# Residue replacements in a nanobody against an adaptin-like protein

The target was a clathrin/coatomer adaptor adaptin-like N-terminal domain-containing protein from lamiids.

Target sequence: MSANEGTNDVKLATTRALYNALGFAQAKFSNDMERDYIMRVVCEATLSPDVKIRQAAFECLVMISSTYYEKLAPYI

Starting nanobody, numbered sequentially: QVQLVEYGGGSVQAGGYLRLSCVASGSGFFAFYSGWYRQAPGKERELVASIFSEDNINYADSVKGRFTISRDNAKNTVYLQMNSLKPEDTAVYYCAAIVFGRGFGAYWGQGTQVTVSS

Backbone model:
Amino acid sequence: MSANEGTNDVKLATTRALYNALGFAQAKFSNDMERDYIMRVVCEATLSPDVKIRQAAFECLVMISSTYYEKLAPYI
Amino acid sequence: QVQLVEYGGGSVQAGGYLRLSCVASGSGFFAFYSGWYRQAPGKERELVASIFSEDNINYADSVKGRFTISRDNAKNTVYLQMNSLKPEDTAVYYCAAIVFGRGFGAYWGQGTQVTVSS
């Protein structure tokens, strides 16, 4: 299912699961490929047309910004 | 805080091309993720292309090979080169950005109409 056309209930559940996992994601944010994947998923969900998906994704984005900000420096 | 404005929309015959640009304004701007989305009448907005680094570019299957996203960070501008246009590409095209640091948040442009006639 694509990020923009799939079942919104599945996308929402995935985004909420990611939020819960982000507390344990320090190793993943040290791995370039895993970090890039997480960032793509979160950024795409943040821009979803579904308001519940956007809200869940924004909480992920805030956590990443506050907890893993220094790991984002390579993208600057 | 951050404002995005799209340029370059218009009408073109099938097989033609257009280049869209999205100019960002704002002090202390840092765009992490930029993307182009589109919405046709009666349909949901869909991702067309996104970029958050030179190595992280994504395209919708329906445009892969025909559209190219790029950005110029010095000009705070994101581009969408649209080649081999089809009537199915007719939509309002929106740019979006996710900004970190000053102005943290997600932002959308107002949209620009692209119409492809057969």
């Amino acid at each position: 299912m694509s990020a923009n056309e799939g079942t919104n209930d599945v996308k929402l559940a995935t985004t909420r699961a990611l939020y819960n996992a982000l507390g344990f994601a320090q190793a993943k944010f040290s791995n370039d490929m895993e970090r890039d994947y997480i960032m793509r998923v979160v950024c795409e969900a943040t821009l979803s047309p579904d308001v519940k998906i956007r809200q869940a994704a924004f909480e992920c984005l805030v956590m990443i910004s506050s907890t893993y900000y220094e790991k984002l420096a390579p993208y600057i | 805080q951050v404002q995005l404005v799209e340029y370059g929309g218009g009408s073109v015959q099938a097989g033609g091309y257009l280049r869209l640009s999205c100019v960002a304004s704002g002090s202390g701007f840092f765009a992490f993720y930029s993307g182009w989305y589109r919405q046709a009448p009666g349909k949901e907005r869909e991702l067309v292309a996104s970029i958050f680094s030179e190595d992280n570019i994504n395209y919708a299957d329906s445009v892969k090979g025909r559209f190219t996203i790029s950005r110029d960070n010095a000009k705070n501008t994101v581009y969408l080169q649209m080649n081999s246009l089809k009537p199915e590409d007719t939509a309002v095209y929106y740019c979006a950005a996710i900004v970190f640091g000053r102005g943290f948040g997600a932002y959308w442009g107002q949209g620009t109409q692209v119409t492809v006639s057969s």

All structures and changes in binding were computed, not measured.

Trial 1. The nanobody received Phe30→Lys, Ser50→Gln and Phe100→Tyr. On the target, Phe30 had touched Ile76, Ser50 had grazed Glu44, and Phe100 had covered Leu61, Ser65, Tyr69 and Leu72. In the model, the combination seemed highly unfavorable to binding. No reliable pose emerged; added polarity at hydrophobic contacts was a possible cause.

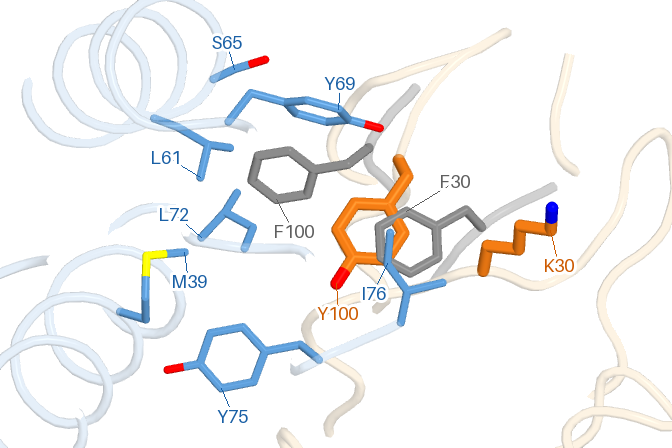
Phe100→Tyr and Phe30→Lys are overlaid on the earlier pose near target Leu61, Tyr69 and Ile76, with old side chains gray, new ones orange and target residues blue. Dashes in these pictures mark polar contacts in a single prediction; only those that persist from model to model count as bonds in the text.

Trial 2. Ser50→Arg, Ser53→Asn and Asn58→Asp altered CDR2. The serines had brushed target Glu44 and Tyr75, respectively, and Asn58 had hydrogen-bonded to Glu44. This binder was predicted to be comparable to the starting design, which was kept. Arg50 formed a salt bridge with target Glu44, and Asp58 with target Arg40, but each also approached a like charge, probably cancelling the benefit. Asn53 gained a hydrogen bond to target Asp36 as binder Asn56 lost one.

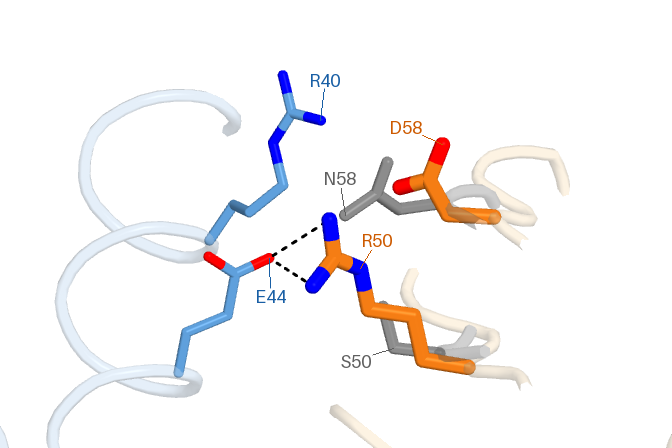
Asn58→Asp and Ser50→Arg are shown with target Arg40 and Glu44.

Trial 3. Glu54→Ser changed a CDR2 residue with no steady target contact. Compared with the best design so far, it was predicted to preserve affinity, and was not adopted. Ser54 rested against target Tyr75, whose backbone hydrogen-bonded to binder Ser53, but packing lost elsewhere may have offset these gains.

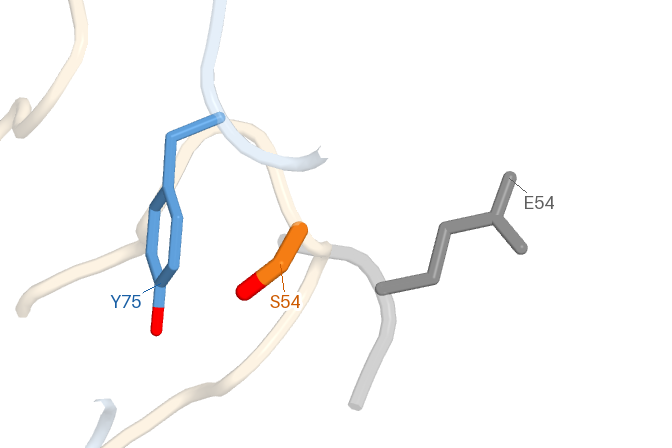
Glu54→Ser appears beside target Tyr75, with the old binder overlaid on the new pose.

Trial 4. Phe30→Ile, Phe32→Trp and Tyr33→Arg altered CDR1. Phe30 had touched target Ile76; Phe32, target Met39, Cys43 and Tyr75; and Tyr33, target Cys43, Glu44 and Leu47. The prediction classed the set as strongly affinity-reducing. The binder could not be placed reliably, perhaps because tryptophan crowded the site or arginine brought charge against nonpolar residues.

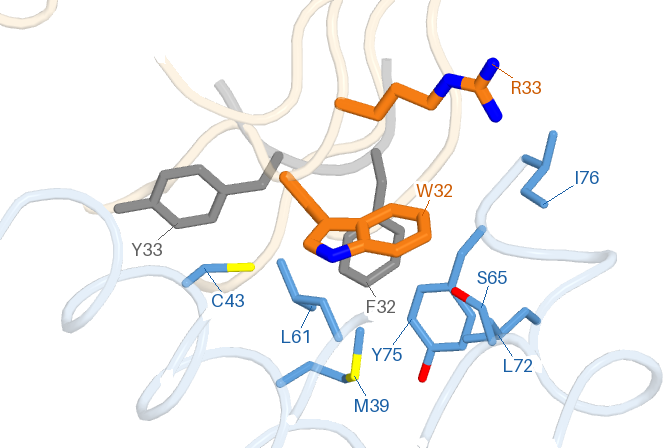
Phe32→Trp and Tyr33→Arg are shown with target residues including Met39, Cys43 and Tyr75.

Trial 5. Phe52→Ala removed a CDR2 ring that had lain against target Asp36, Met39, Arg40 and Tyr75. Modelled in the best design so far, it seemed very unfavorable to binding. No dependable pose remained, suggesting that a methyl group was too small to cover this patch.

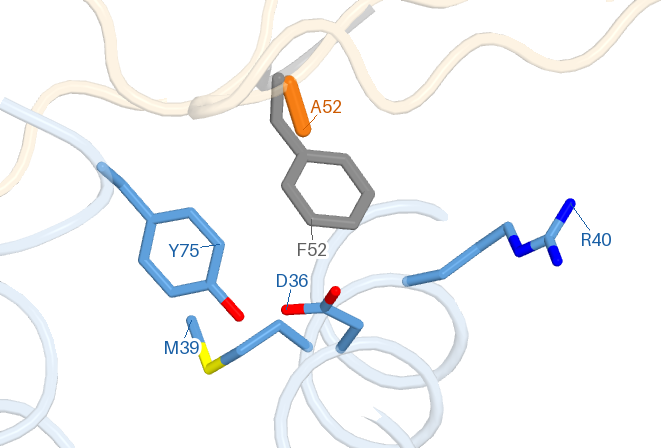
Phe52→Ala is overlaid on the earlier pose beside target Asp36, Met39, Arg40 and Tyr75.

Trial 6. Phe52→Leu, at that same patch, accompanied Ile98→Val and Phe100→Leu in CDR3. Ile98 had contacted target Cys43, Thr46, Leu47 and Leu61, and Phe100 the target surface from Leu61 to Leu72. The resulting binder roughly matched the best design so far in predicted affinity and was set aside. Leu52 kept all its target partners except Met39, Val98 kept Cys43 and Leu47, and Leu100 kept only Leu61. Smaller hydrophobic residues apparently sufficed, perhaps helped by a new hydrogen bond from binder Tyr33 to target Glu44.

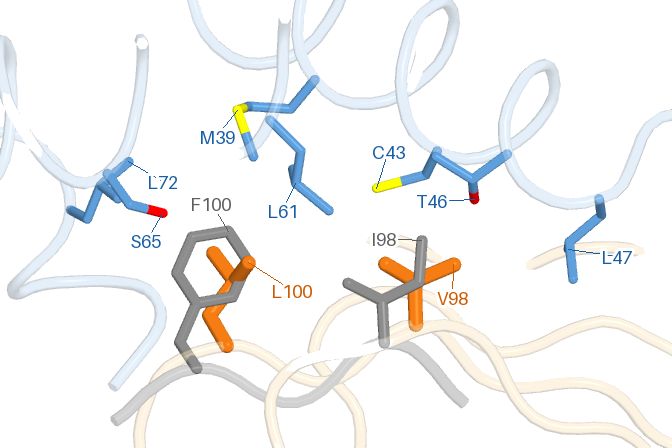
Phe100→Leu and Ile98→Val are shown with target residues including Cys43, Leu47 and Leu61.

Trial 7. Tyr33→His, Ile98→Leu and Phe104→Met came together. Tyr33 and Ile98 had shared target Cys43 and Leu47, while Phe104 in CDR3 had covered target Phe58, Leu61, Val62 and Ser65. Relative to the best design so far, the set was predicted to reduce affinity sharply. Altered shapes may have spoiled the fit, but there was no trustworthy pose, and no single replacement could be blamed.

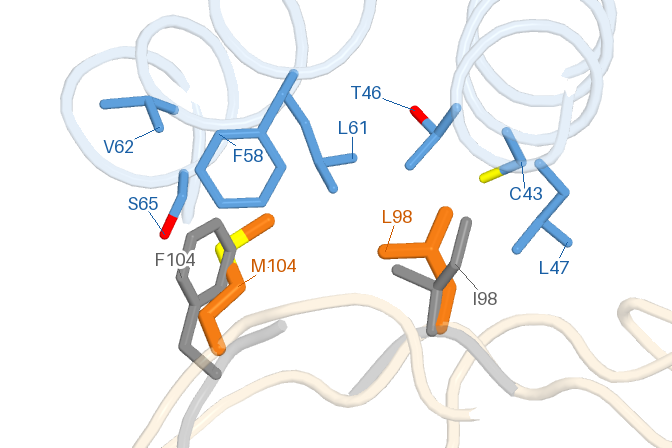
Phe104→Met and Ile98→Leu are overlaid on the earlier pose near target Leu47, Phe58 and Leu61.

Trial 8. Phe30→Tyr added a hydroxyl to the CDR1 ring touching target Ile76. It was computed to be affinity-neutral and was not retained. Tyr30 made no lasting target contact, which suggested that the Ile76 contact contributed little.

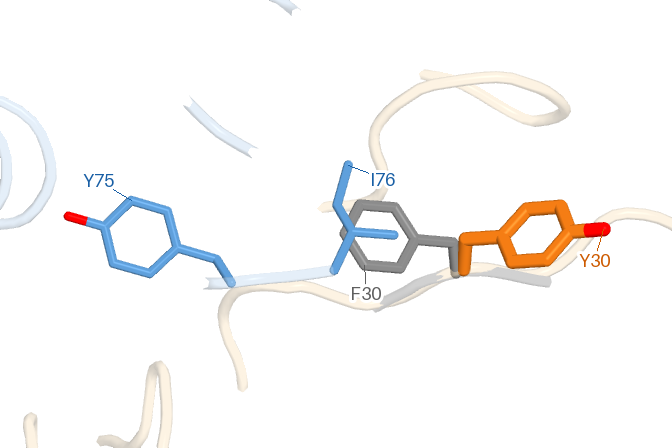
Phe30→Tyr appears with target Tyr75 and Ile76.

Trial 9. Tyr33→Lys replaced the ring lying on target Cys43, Glu44 and Leu47. By prediction, it seemed highly unfavorable to binding. No credible pose was found. Although lysine could in principle pair with Glu44, its flexible chain probably could not replace a flat packing surface.

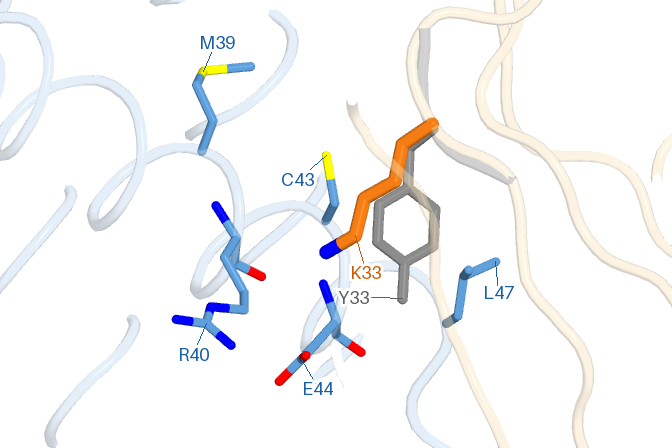
Tyr33→Lys is overlaid on the earlier pose near target Cys43, Glu44 and Leu47.

Trial 10. Phe52→Arg put a positive charge where the ring had met target Asp36, Met39, Arg40 and Tyr75. This binder was predicted to be far weaker than the best design so far. Its placement was uncertain; repulsion from Arg40 and lost hydrophobic packing may have outweighed any attraction to Asp36.

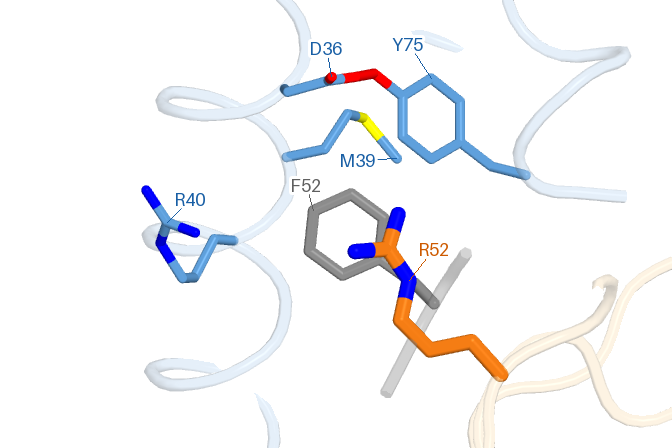
Phe52→Arg is shown with target Asp36, Met39, Arg40 and Tyr75.

Trial 11. Tyr33→Asn put a short, neutral amide where tyrosine had touched target Cys43, Glu44 and Leu47. Compared with the best design so far, it was expected to reduce affinity greatly. No reliable pose emerged. Together with the lysine result, this pointed to loss of the tyrosine side chain, rather than charge alone, as the difficulty.

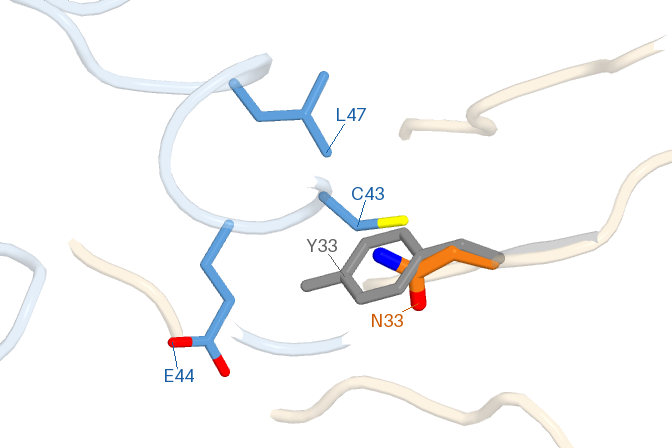
Tyr33→Asn is overlaid on the earlier pose beside target Cys43, Glu44 and Leu47.

Trial 12. Phe52→Tyr added a hydroxyl to the ring facing target Asp36, Met39, Arg40 and Tyr75. The calculation marked it as strongly affinity-reducing. The binder could not be positioned with confidence. Since phenylalanine and leucine were accommodated, the site probably lacked room or a hydrogen-bond partner for a polar tip.

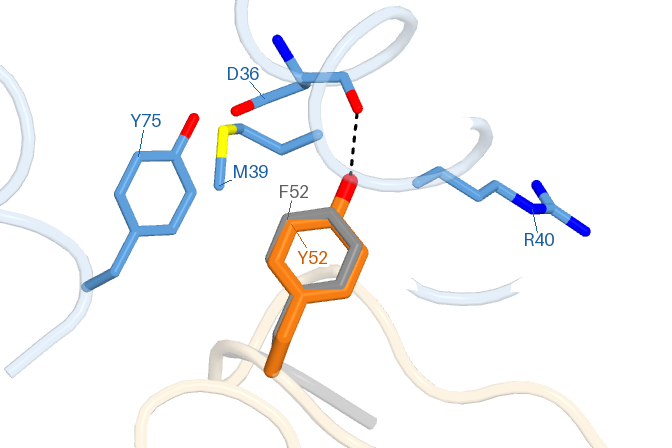
Phe52→Tyr appears with target Asp36, Met39, Arg40 and Tyr75.

Trial 13. Val99→Ile enlarged a CDR3 residue that had no persistent target contact. In the model it seemed favorable to binding, and the variant became the best design so far. Ile99 also made no steady contact, so its own contacts did not explain the gain. An effect on loop shape was possible.

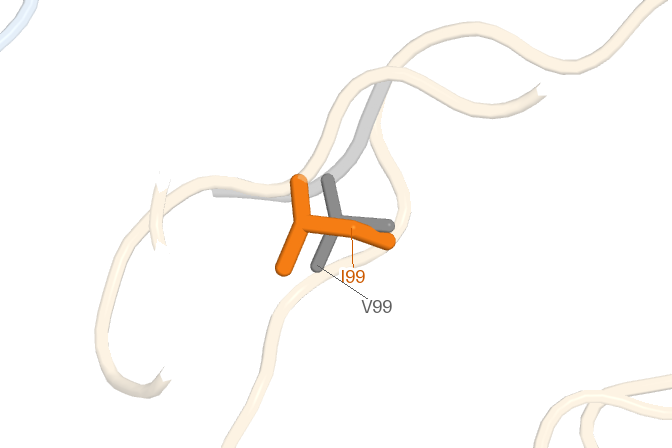
Val99→Ile is shown with no target residue close enough to draw.

Trial 14. Ser53→Gly, Glu54→Ser and Phe100→Leu were made in the Ile99 design. There, Ser53 had grazed target Tyr75, Glu54 had lacked a steady partner, and Phe100 had touched target Met39, Leu61, Ile64, Ser65, Tyr69 and Leu72. This binder was predicted to be stronger than the best design so far, and all three replacements were carried forward. Gly53 still grazed Tyr75, Ser54 leaned on it, and Leu100 kept only Leu61. Binder Asn58 gained a hydrogen bond to target Arg40. Glycine may have let CDR2 settle differently, although its contribution was not isolated.

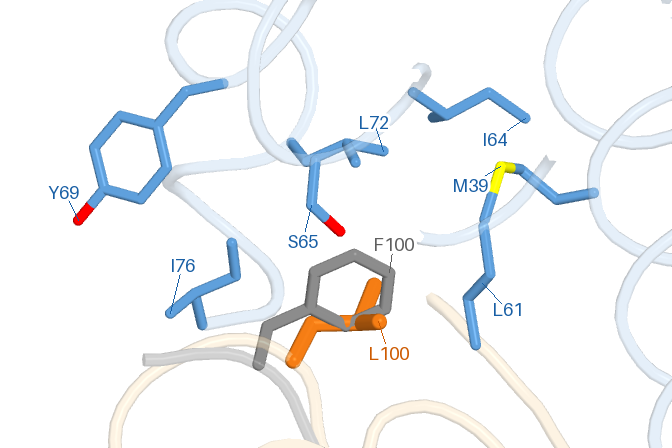
Phe100→Leu is shown with target residues including Leu61, Ser65, Tyr69 and Leu72.

Trial 15. Phe52→Arg, Asn56→His and Leu100→Ser were combined. Phe52 had touched target Asp36 and Arg40, Asn56 had hydrogen-bonded to Asp36, and Leu100 had met target Leu61. Against the best design so far, the set was predicted to reduce affinity severely. No dependable pose resulted. Arg52 had already been damaging alone and may have been enough to cause the loss.

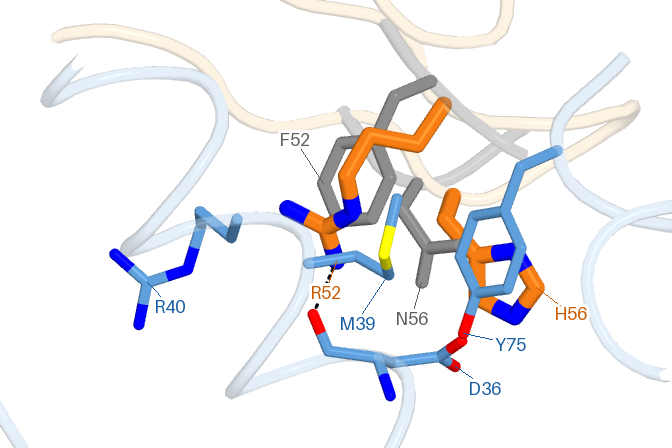
Phe52→Arg and Asn56→His appear with target Asp36, Met39, Arg40 and Tyr75.

Trial 16. Phe32→Ile, Asn58→Tyr and Ile98→Thr spanned all three loops. Phe32 had touched target Met39, Cys43 and Tyr75; Asn58 had hydrogen-bonded to target Arg40; and Ile98 had contacted target Cys43, Thr46, Leu47 and Leu61. The set was computed to be strongly affinity-reducing. Ile32 kept only Tyr75, Tyr58 had no steady partner, and binder Asn56 released target Asp36. Thr98 hydrogen-bonded to Thr46 and the Cys43 backbone but lost Leu47 and Leu61. The new bonds apparently did not repay the lost packing and CDR2 contacts.

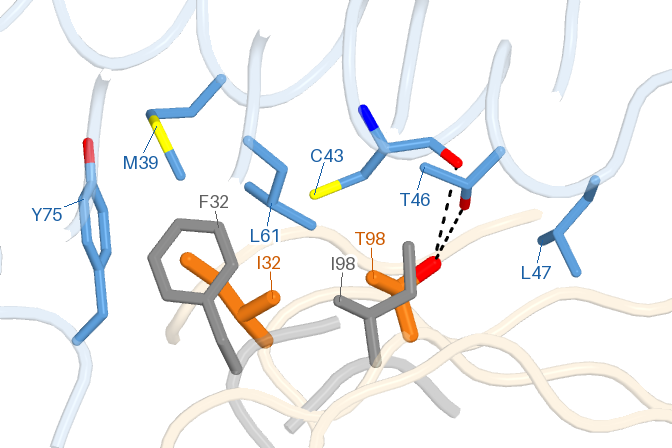
Ile98→Thr and Phe32→Ile are shown with target residues including Cys43, Thr46 and Tyr75.

Trial 17. Ala31→Ile, Phe32→Ile and Phe52→Leu were made together. Ala31 had lacked steady contact, Phe32 had touched target Met39, Cys43 and Tyr75, and Phe52 had met target Asp36 and Arg40. Modelled in the best design so far, the set seemed favorable to binding and was retained. Ile31 brushed Tyr75, Ile32 rested on it, and Leu52 reached Asp36, Met39, Arg40 and Tyr75. Target Arg40 lost its hydrogen bond to binder Asn58 but gained others to Ser50 and the Asn56 backbone. Trimming two rings may have seated CDR2 better, though no replacement could be credited alone.

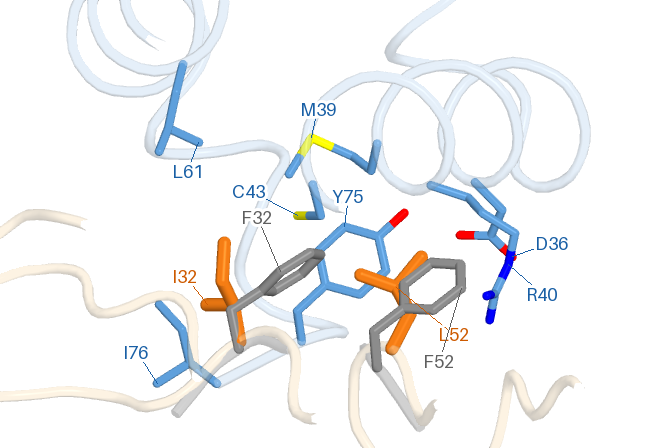
Phe52→Leu and Phe32→Ile appear with target residues including Met39, Arg40 and Tyr75.

Trial 18. Phe30→Tyr, Tyr33→Val and Asn56→Arg were introduced. Phe30 had touched target Ile76, Tyr33 had covered target Cys43, Glu44 and Leu47, and Asn56 had hydrogen-bonded to target Asp36 and Arg40. This binder was predicted to be far weaker than the best design so far. It had no reliable pose. Because Tyr30 had earlier been tolerated, the other two replacements were the likelier causes.

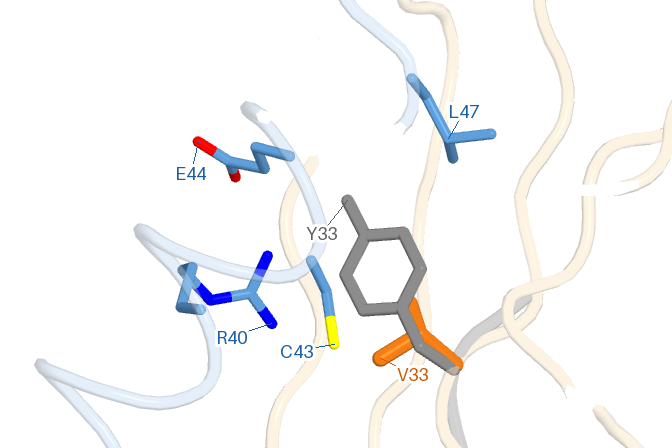
Tyr33→Val is overlaid on the earlier pose beside target Arg40, Cys43, Glu44 and Leu47.

The best design overall came from trial 17 and carried Ala31→Ile, Phe32→Ile, Phe52→Leu, Ser53→Gly, Glu54→Ser, Val99→Ile and Phe100→Leu. It was predicted to bind far better than the starting nanobody, with a confidently modelled interface.

Final sequence: QVQLVEYGGGSVQAGGYLRLSCVASGSGFFIIYSGWYRQAPGKERELVASILGSDNINYADSVKGRFTISRDNAKNTVYLQMNSLKPEDTAVYYCAAIILGRGFGAYWGQGTQVTVSS

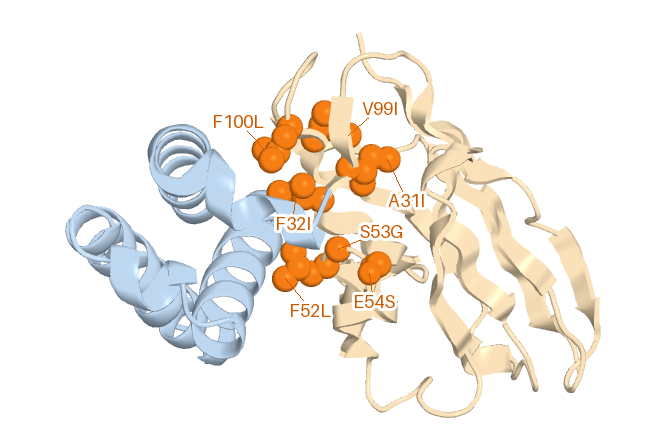
The final complex is shown with the target pale blue, the binder pale orange and side chains that differ from the start as orange spheres.

The predictions favored a binder that covered target Cys43, Leu47 and Leu61 with aromatic and aliphatic side chains. Binder Tyr33 and Ile98 lay at the center, with Tyr37, Ala96 and Trp108 around target Leu47, and Phe104 on the target helix from Phe58 to Ser65. Binder position 52 called for a sizeable nonpolar residue, leucine or phenylalanine, while neutral polar Ser50 and Asn56 supplied hydrogen bonds to the target's Asp36 and Arg40 patch. In combination, the predictions also favored aliphatic residues at binder positions 31, 32, 99 and 100 and small ones at 53 and 54. They disfavored every tested replacement of Tyr33, and alanine, arginine or tyrosine at 52. Designs that added salt bridges beside like charges, or traded hydrophobic packing at 98 for hydrogen bonds, brought no predicted gain.